# A nanobody against the helical face of SirA

The nanobody examined here covers a largely helical surface of the response regulator SirA from Endozoicomonas. Lysines and a glutamine project from the helix among hydrophobic side chains, with a loop and a strand alongside. All structures and binding effects described here come from computation, not from experiment.

Target sequence: MIEVDVELDLKGMSCPMPLLKAKQALSKMNQGEVLRVQATDPGSVRDFACFARISGHKLLASDDTAGVFVFTLEHK

Starting nanobody: EVQLVESGGGLVQPGRSLTLSCAASGFTVSDYIMGWYRQAPGKQRELVAAIVDEDTYYADSVKGRFTISRDNAKNSIYLQMNSLRPEDTALYYCAADGSLSKTFYWGQGTQVTVSS

A model of the two together, with the target as the first chain:
């Protein structure tokens, strides 16, 4: 079970808003803290994967359940 | 009291430039996702540009022509619009999105009309 420090419910939002809100949340978090994001825009899957790779934040999990995508990121 | 006041709109010829300004009060712009939206008659309101921390986003239709910036000392954001086209004609809104605080503020809008 991954301990989560910040949760964002971004269901119903279109790209790029889920990614922008995640970036804002991470900028206010400390190293090692965990962010969980819920989104429904399918474009978010690629956006969060690309963002984790470029930024250095760790994408710990990326799940899809019934069209709700759940991304779990650890602040670098 | 929260306030977003846009200015700088007007009527300009195609190919010209305008700078829009948005002065904020009642909150600190660096704590929010700040953005410019636009809405043309009969169209959906669309995000044009946004700035969060040191990162910027632009819609594909304006990339390379528009630049968003933030001045924390003046608690303001700006939109530099170059090489304006008739399809840029719209009401332009300043917006502040405080995602963690679940607050969202709109300005009243400033009209930009690009026509010969």
């Amino acid at each position: 079970m991954i301990e989560v420090d910040v949760e964002l419910d971004l269901k119903g939002m279109s790209c790029p808003m889920p990614l922008l809100k995640a970036k804002q949340a991470l900028s206010k978090m400390n190293q090692g803290e965990v962010l969980r994001v819920q989104a429904t825009d399918p474009g978010s899957v690629r956006d969060f994967a690309c963002f984790a790779r470029i930024s250095g934040h760790k994408l710990l999990a990326s799940d899809d359940t019934a069209g709700v995508f759940v991304f779990t990121l650890e602040h670098k | 009291e929260v306030q977003l006041v846009e200015s700088g709109g007007g009527l300009v010829q195609p190919g010209r430039s305008l700078t829009l300004s948005c002065a904020a009060s009642g909150f600190t712009v660096s704590d929010y996702i700040m953005g410019w939206y636009r809405q043309a008659p009969g169209k959906q309101r669309e995000l044009v540009a946004a700035i969060v921390d040191e990162d910027t986003y632009y819609a594909d239709s304006v990339k390379g022509r528009f630049t968003i910036s933030r001045d924390n000392a003046k608690n303001s954001i700006y939109l530099q619009m170059n090489s304006l086209r008739p399809e840029d004609t719209a009401l332009y809104y300043c917006a502040a999105d405080g995602s963690l605080s679940k607050t969202f503020y709109w300005g009243q809008g400033t009209q930009v009309t690009v026509s010969s």

Numbering runs sequentially along each chain, with no antibody scheme. Every residue mentioned below position 30 is the target's, and every one above it is the binder's.

The starting design uses its three binding loops, CDR1, CDR2 and CDR3, to cover the target helix from Leu20 to Lys28, while binder Leu47 and Tyr57 rest on target Pro16. Each variant is made from the baseline, the best design so far, and compared with it.

## CDR1 and CDR3 around the helix

The first variant changes aspartate 31 to serine and tyrosine 32 to isoleucine. Asp31 makes backbone hydrogen bonds with target Gln24 and Lys28, while Tyr32 grazes Gln24. Interaction with the target is predicted to be disfavoured. The variant cannot be placed reliably, but since backbone bonds depend on loop shape, the original side chains may help hold CDR1 in position.

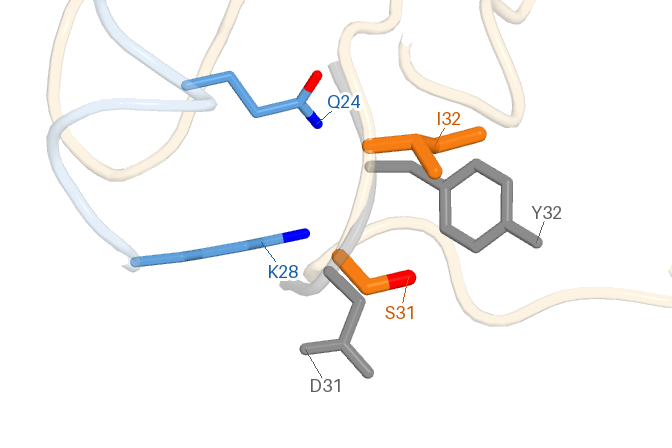
Aspartate 31 to serine and tyrosine 32 to isoleucine, with old side chains in gray, new ones in orange, and target Gln24 and Lys28 in blue. Each close-up shows one of several predicted models, with close polar atoms joined by dashes; the description keeps to bonds found in a majority of the models.

Next come isoleucine 33 to tyrosine and serine 99 to valine. Ile33 sits against target Leu20, Lys21 and Gln24; Ser99 touches Lys21 and makes backbone and side-chain hydrogen bonds with Gln24. Predicted binding is reduced, and no dependable arrangement emerges. Tyrosine may crowd the helix, and valine lacks serine's hydroxyl, but their effects cannot be separated.

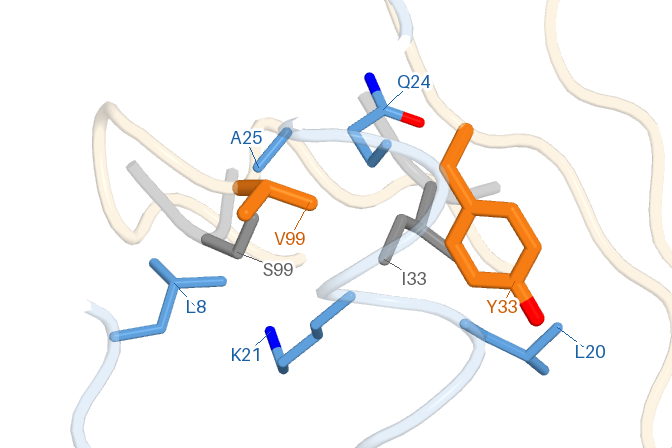
Isoleucine 33 to tyrosine and serine 99 to valine, beside target Leu20, Lys21 and Gln24.

Serine 101 to threonine and threonine 103 to aspartate alter CDR3 residues that have no lasting contact with the target. Computed affinity is similar to that of the baseline, which is kept. The new residues do not engage the target either, which probably explains why even an added charge is tolerated.

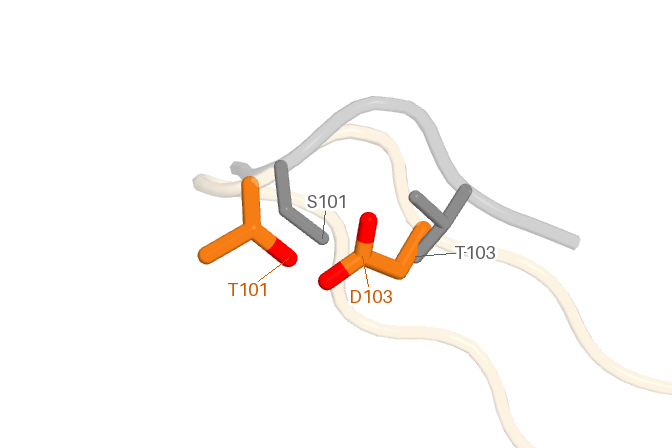
Serine 101 to threonine and threonine 103 to aspartate, with no target residue near enough to show.

Aspartate 31 to histidine and serine 99 to glutamine replace residues that both hydrogen-bond to target Gln24. The modelled interaction is less favourable, and the binding geometry becomes uncertain. Larger side chains might shift the loops enough to disturb their backbone bonds to the helix.

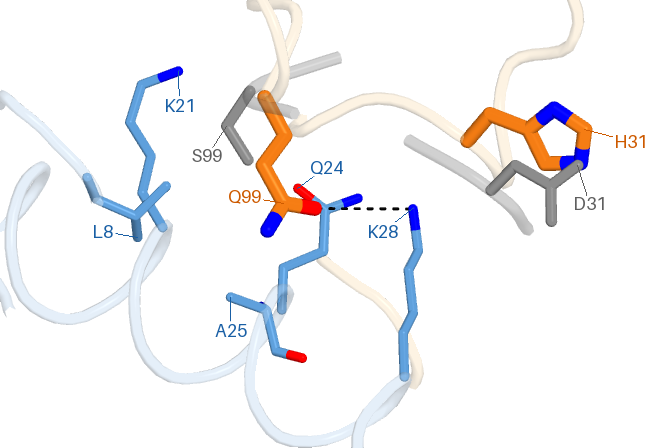
Aspartate 31 to histidine and serine 99 to glutamine, near target Lys21, Gln24 and Lys28.

Another variant pairs aspartate 31 to glutamate with glycine 98 to serine. Asp31 has its backbone bonds to target Gln24 and Lys28, and Gly98 only brushes Gln24. Binding is expected to be about unchanged, so the baseline stays. Glu31 keeps the bond to Gln24 but loses Lys28, while Ser98 gains a backbone hydrogen bond to target Lys21. The gain and loss may cancel.

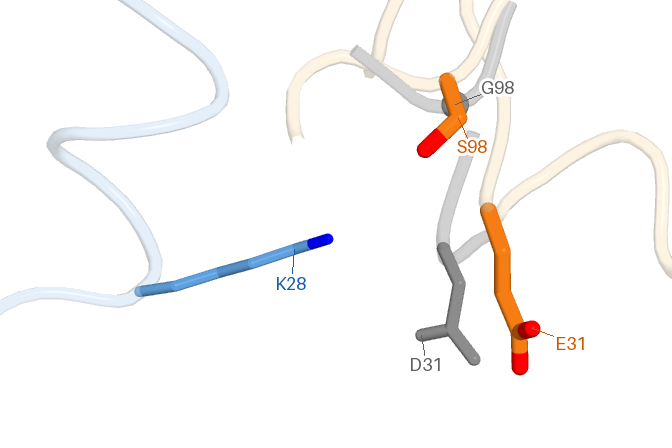
Aspartate 31 to glutamate and glycine 98 to serine, with target Lys28.

Isoleucine 33 to histidine and serine 99 to aspartate return to the residues lying against target Lys21 and Gln24. Predicted affinity falls below the baseline's, with no trustworthy placement. A polar ring is plausibly a poor substitute for isoleucine beside hydrophobic target Leu20, though the aspartate could also contribute.

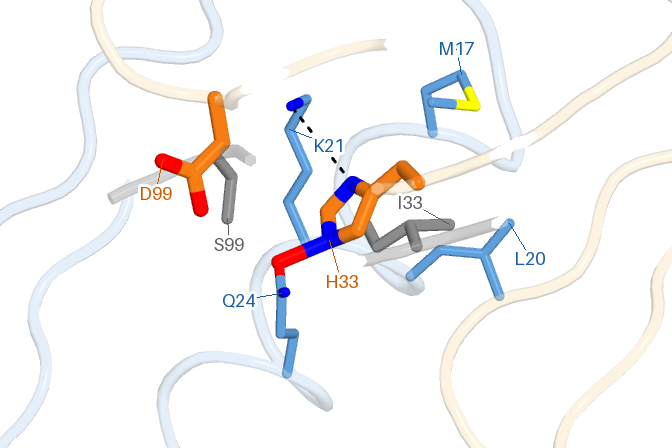
Isoleucine 33 to histidine and serine 99 to aspartate, beside target Met17, Leu20, Lys21 and Gln24.

## Around target Leu20 and Lys21

Alanine 50 to tyrosine, in CDR2, comes with leucine 100 to valine, in CDR3. Ala50 just reaches target Leu20, and Leu100 skims target Val6, Leu8, Ala25 and Lys28. The pair is predicted to disfavour binding. The new contacts are unresolved; tyrosine may need more room than alanine leaves, and valine may fall short of the target strand.

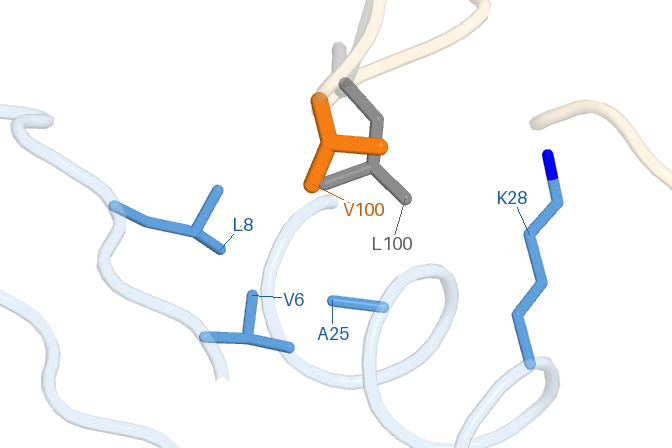
Leucine 100 to valine, with target Val6, Leu8, Ala25 and Lys28.

Isoleucine 33 to asparagine is combined with aspartate 97 to phenylalanine. Ile33 rests on the helix, and Asp97 forms a salt bridge, a pairing of opposite charges, with target Lys21. Modelled binding is reduced, without a well-defined complex. A likely difficulty is that a polar group now faces a hydrophobic patch, while a hydrophobic ring faces a charge.

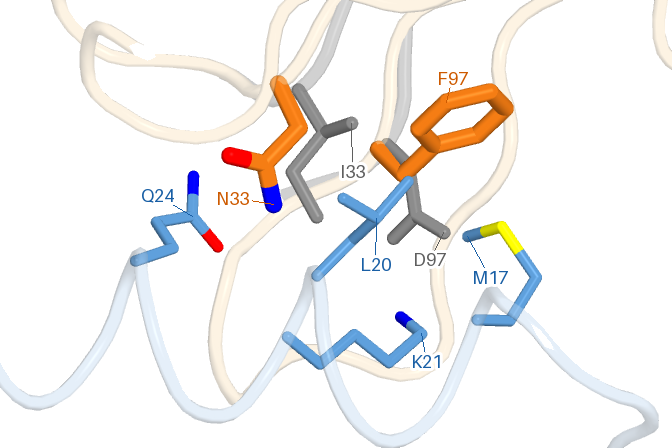
Isoleucine 33 to asparagine and aspartate 97 to phenylalanine, laid onto the earlier design's pose beside target Met17, Leu20, Lys21 and Gln24.

Alanine 50 to tyrosine and aspartate 97 to phenylalanine now appear together, at the light contact with target Leu20 and the salt bridge to Lys21. Computed affinity is lower than the baseline's, and the nanobody's position is unclear. Both changes add bulk near the helix, so crowding is plausible, but neither is tested alone.

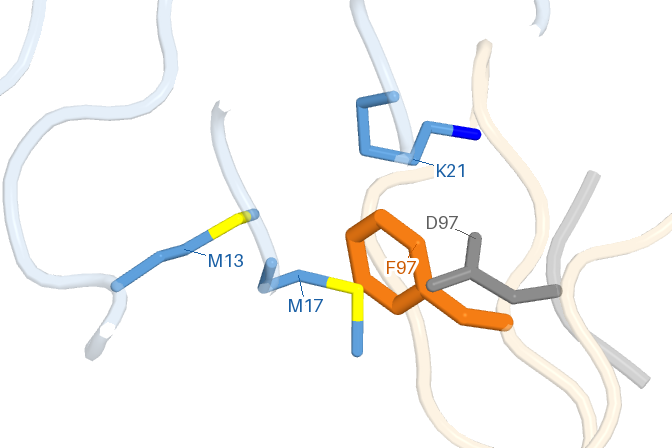
Aspartate 97 to phenylalanine, with target Met13, Met17 and Lys21.

The next variant changes aspartate 97 to serine and serine 99 to arginine. Both old residues contact target Lys21, and Ser99 also bonds to Gln24. Interaction is predicted to be favoured, and this variant becomes the baseline.

Ser97 hydrogen-bonds to Lys21, and Arg99 lies along target Gln24 and Lys28. Binder Gly98 gains a backbone bond to Lys21, Ile33 reaches target Met17, and Leu100 settles on target Leu8, although Asp31 loses its bond to Lys28. A smaller residue at 97 may let CDR3 sit closer, while arginine's long chain may supply extra packing.

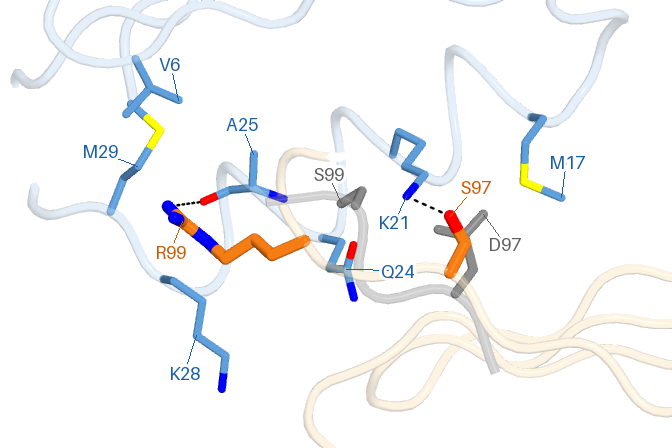
Aspartate 97 to serine and serine 99 to arginine, near target Met17, Lys21, Gln24 and Lys28.

Aspartate 55 to glutamate and leucine 100 to aspartate follow. Asp55 forms a salt bridge with target Lys23, and Leu100 now rests on target Leu8. Expected binding is reduced, and no reliable contacts can be read. Glutamate preserves the charge at 55, so the likelier cost is placing a charged group against a leucine, where it would shed water without gaining a partner.

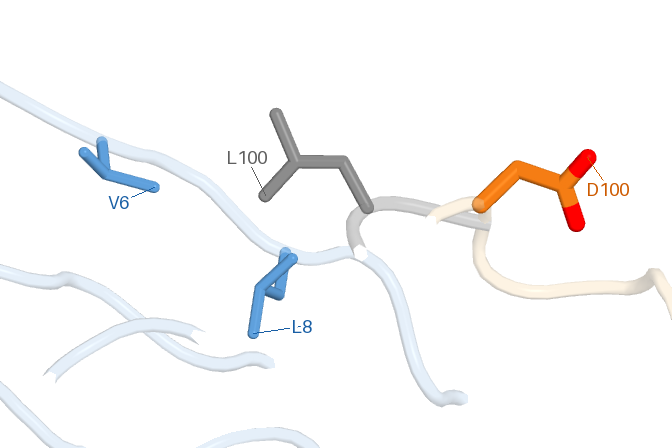
Leucine 100 to aspartate, with target Val6 and Leu8.

Isoleucine 33 to glutamine is paired with arginine 99 to serine. In this baseline, Ile33 spans target Met17, Leu20, Lys21 and Gln24, and Arg99 covers Gln24 and Lys28. Predicted affinity is far lower, with no convincing fit to the target. The variant probably gives up packing in CDR1 and CDR3 at once.

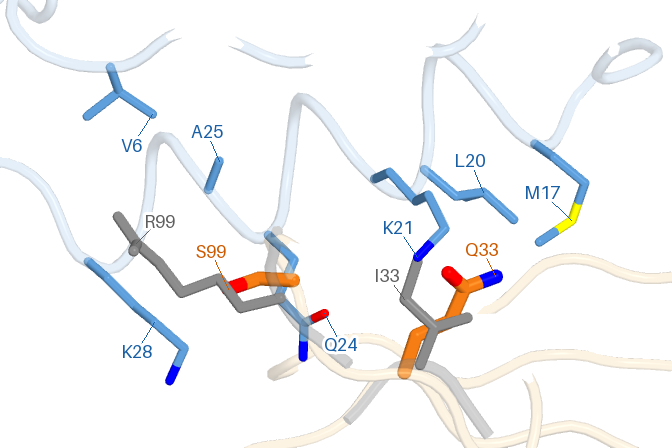
Isoleucine 33 to glutamine and arginine 99 to serine, beside target Met17, Leu20, Lys21, Gln24 and Lys28.

Serine 97 to aspartate comes with threonine 103 to serine. Ser97 hydrogen-bonds to target Lys21, whereas Thr103 has no regular partner. The computed interaction is strongly disfavoured, and the bound arrangement is uncertain. Because position 103 tolerated an earlier change, suspicion falls on Asp97. A salt bridge need not beat a neutral hydrogen bond, since a carboxylate takes more room and costs more to remove from water.

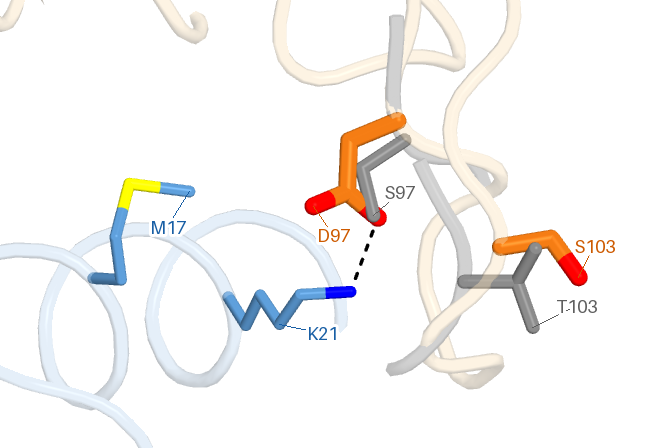
Serine 97 to aspartate and threonine 103 to serine, with target Met17 and Lys21.

## The flanks of the helix and the neighbouring strand

Arginine 99 to isoleucine is combined with lysine 102 to asparagine. Arg99 lies on target Gln24 and Lys28; Lys102 touches target Leu10 and Met13 and hydrogen-bonds to the backbone of Lys11. Binding is predicted to weaken. No clear placement results, but both replacements are shorter and may fail to reach those partners.

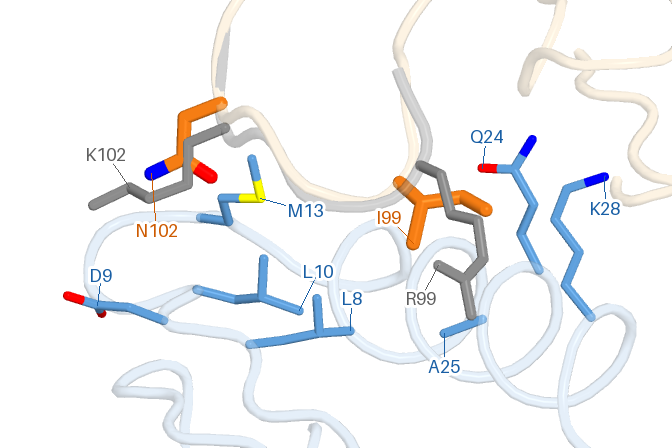
Arginine 99 to isoleucine and lysine 102 to asparagine, near target Leu10, Met13, Gln24 and Lys28.

Aspartate 55 to tryptophan and arginine 99 to tyrosine put aromatic rings at the salt bridge to target Lys23 and the contact with Gln24 and Lys28. Modelled affinity is higher than the baseline's, and both changes carry forward. Trp55 leans on Lys23, while Tyr99 covers Gln24 and Lys28 and adds target Ala25. A flat ring may suit this stretch of helix, and it avoids a positive charge beside Lys28, but the pair does not show which change is responsible.

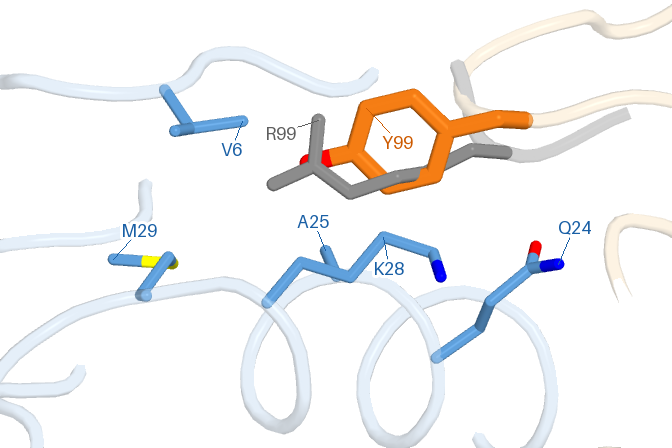
Arginine 99 to tyrosine, with target Gln24, Ala25 and Lys28.

Leucine 100 to tyrosine and phenylalanine 104 to leucine alter hydrophobic contacts. Leu100 now sits on target Val6 and Leu8, and Phe104 on target Met13 and Met17. Interaction is expected to be disfavoured. Tyr100 holds no persistent contact, and Leu104 only grazes Met17. Shape seems to matter here, with one replacement perhaps too large to fit and the other too small to span the methionines.

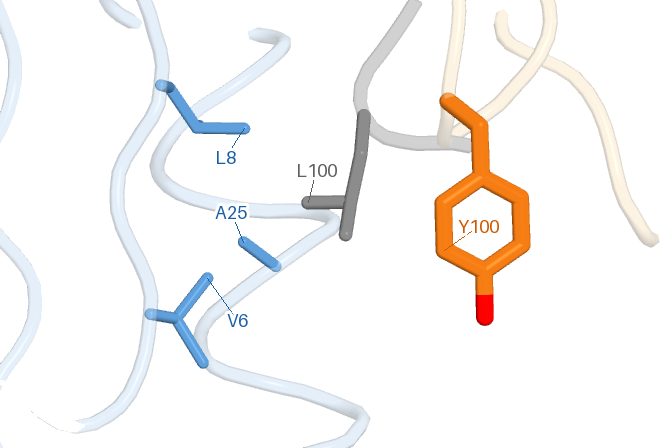
Leucine 100 to tyrosine, with target Val6, Leu8 and Ala25.

Tryptophan 55 to aspartate comes with glycine 98 to threonine. Trp55 lies against target Lys23, and Gly98 makes a backbone bond to target Lys21. Predicted binding is greatly improved, making this the new baseline.

Asp55 restores the salt bridge, and Thr98 keeps the backbone bond. Binder Tyr99 gains packing against target Leu8 and Lys21 and a backbone bond to Gln24, while Leu100 leaves Leu8 and Lys102 leaves target Met13. Threonine is less flexible than glycine and may steady CDR3 so that Tyr99 seats more fully, though the restored charge pair could also account for the gain.

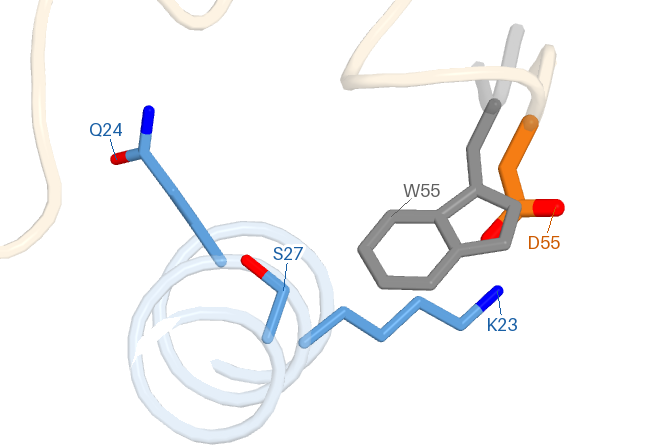
Tryptophan 55 to aspartate, with target Lys23, Gln24 and Ser27.

Isoleucine 33 to leucine is paired with aspartate 55 to phenylalanine. Ile33 contacts target Leu20, Lys21 and Gln24, and Asp55 pairs with Lys23. Computed affinity is far below the baseline's. Leu33 touches target Met17 and Leu20 but loses Lys21 and Gln24, Phe55 rests on Lys23 without a salt bridge, and binder Lys102 regains target Met13. Since an aromatic residue at 55 appeared in an improved variant, leucine's different branching may matter as well as the lost charge.

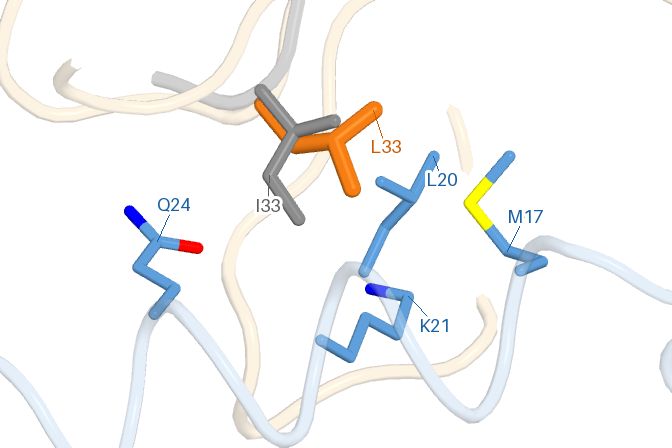
Isoleucine 33 to leucine, with target Met17, Leu20, Lys21 and Gln24.

## The whole interface

The best design of the series differs from the start by aspartate 97 to serine, glycine 98 to threonine and serine 99 to tyrosine. It is predicted to bind far better than the start, and its interface is modelled with confidence.

Final nanobody: EVQLVESGGGLVQPGRSLTLSCAASGFTVSDYIMGWYRQAPGKQRELVAAIVDEDTYYADSVKGRFTISRDNAKNSIYLQMNSLRPEDTALYYCAASTYLSKTFYWGQGTQVTVSS

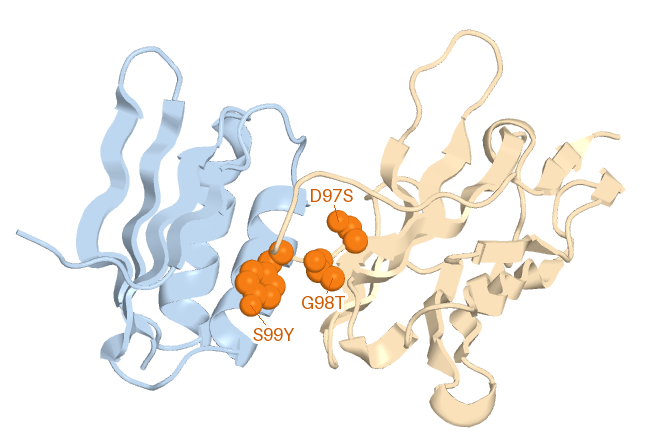
The final complex, with the target in pale blue, the binder in pale orange, and side chains that differ from the start as orange spheres.

On the target helix, the predictions favour close packing from a branched isoleucine at binder position 33 and a tyrosine at 99, whose ring also reaches target Leu8. Around target Lys21 they favour neutral hydrogen bonding, through a small Ser97 and backbone bonds from Thr98 and Ser101. Target Lys23 is well served by an acidic partner, Asp55.

The surrounding contacts complete the site. Binder Asp31 and Val52 meet target Gln24, Asp53 bonds to Ser27, and Leu47 and Tyr57 cover Pro16. The long Lys102 forms a salt bridge with target Asp9 and bonds to the backbone of Lys11, while aromatic Phe104 spans Met13 and Met17.

The predictions weigh against replacing Ile33, even with leucine, against bulky rings at 50 or 97, and against aspartate at 97. They also discourage shortening Lys102 or Phe104, or exchanging Leu100 for a smaller, charged or aromatic residue. Because every variant carries a pair of changes, these preferences for single positions remain inferences.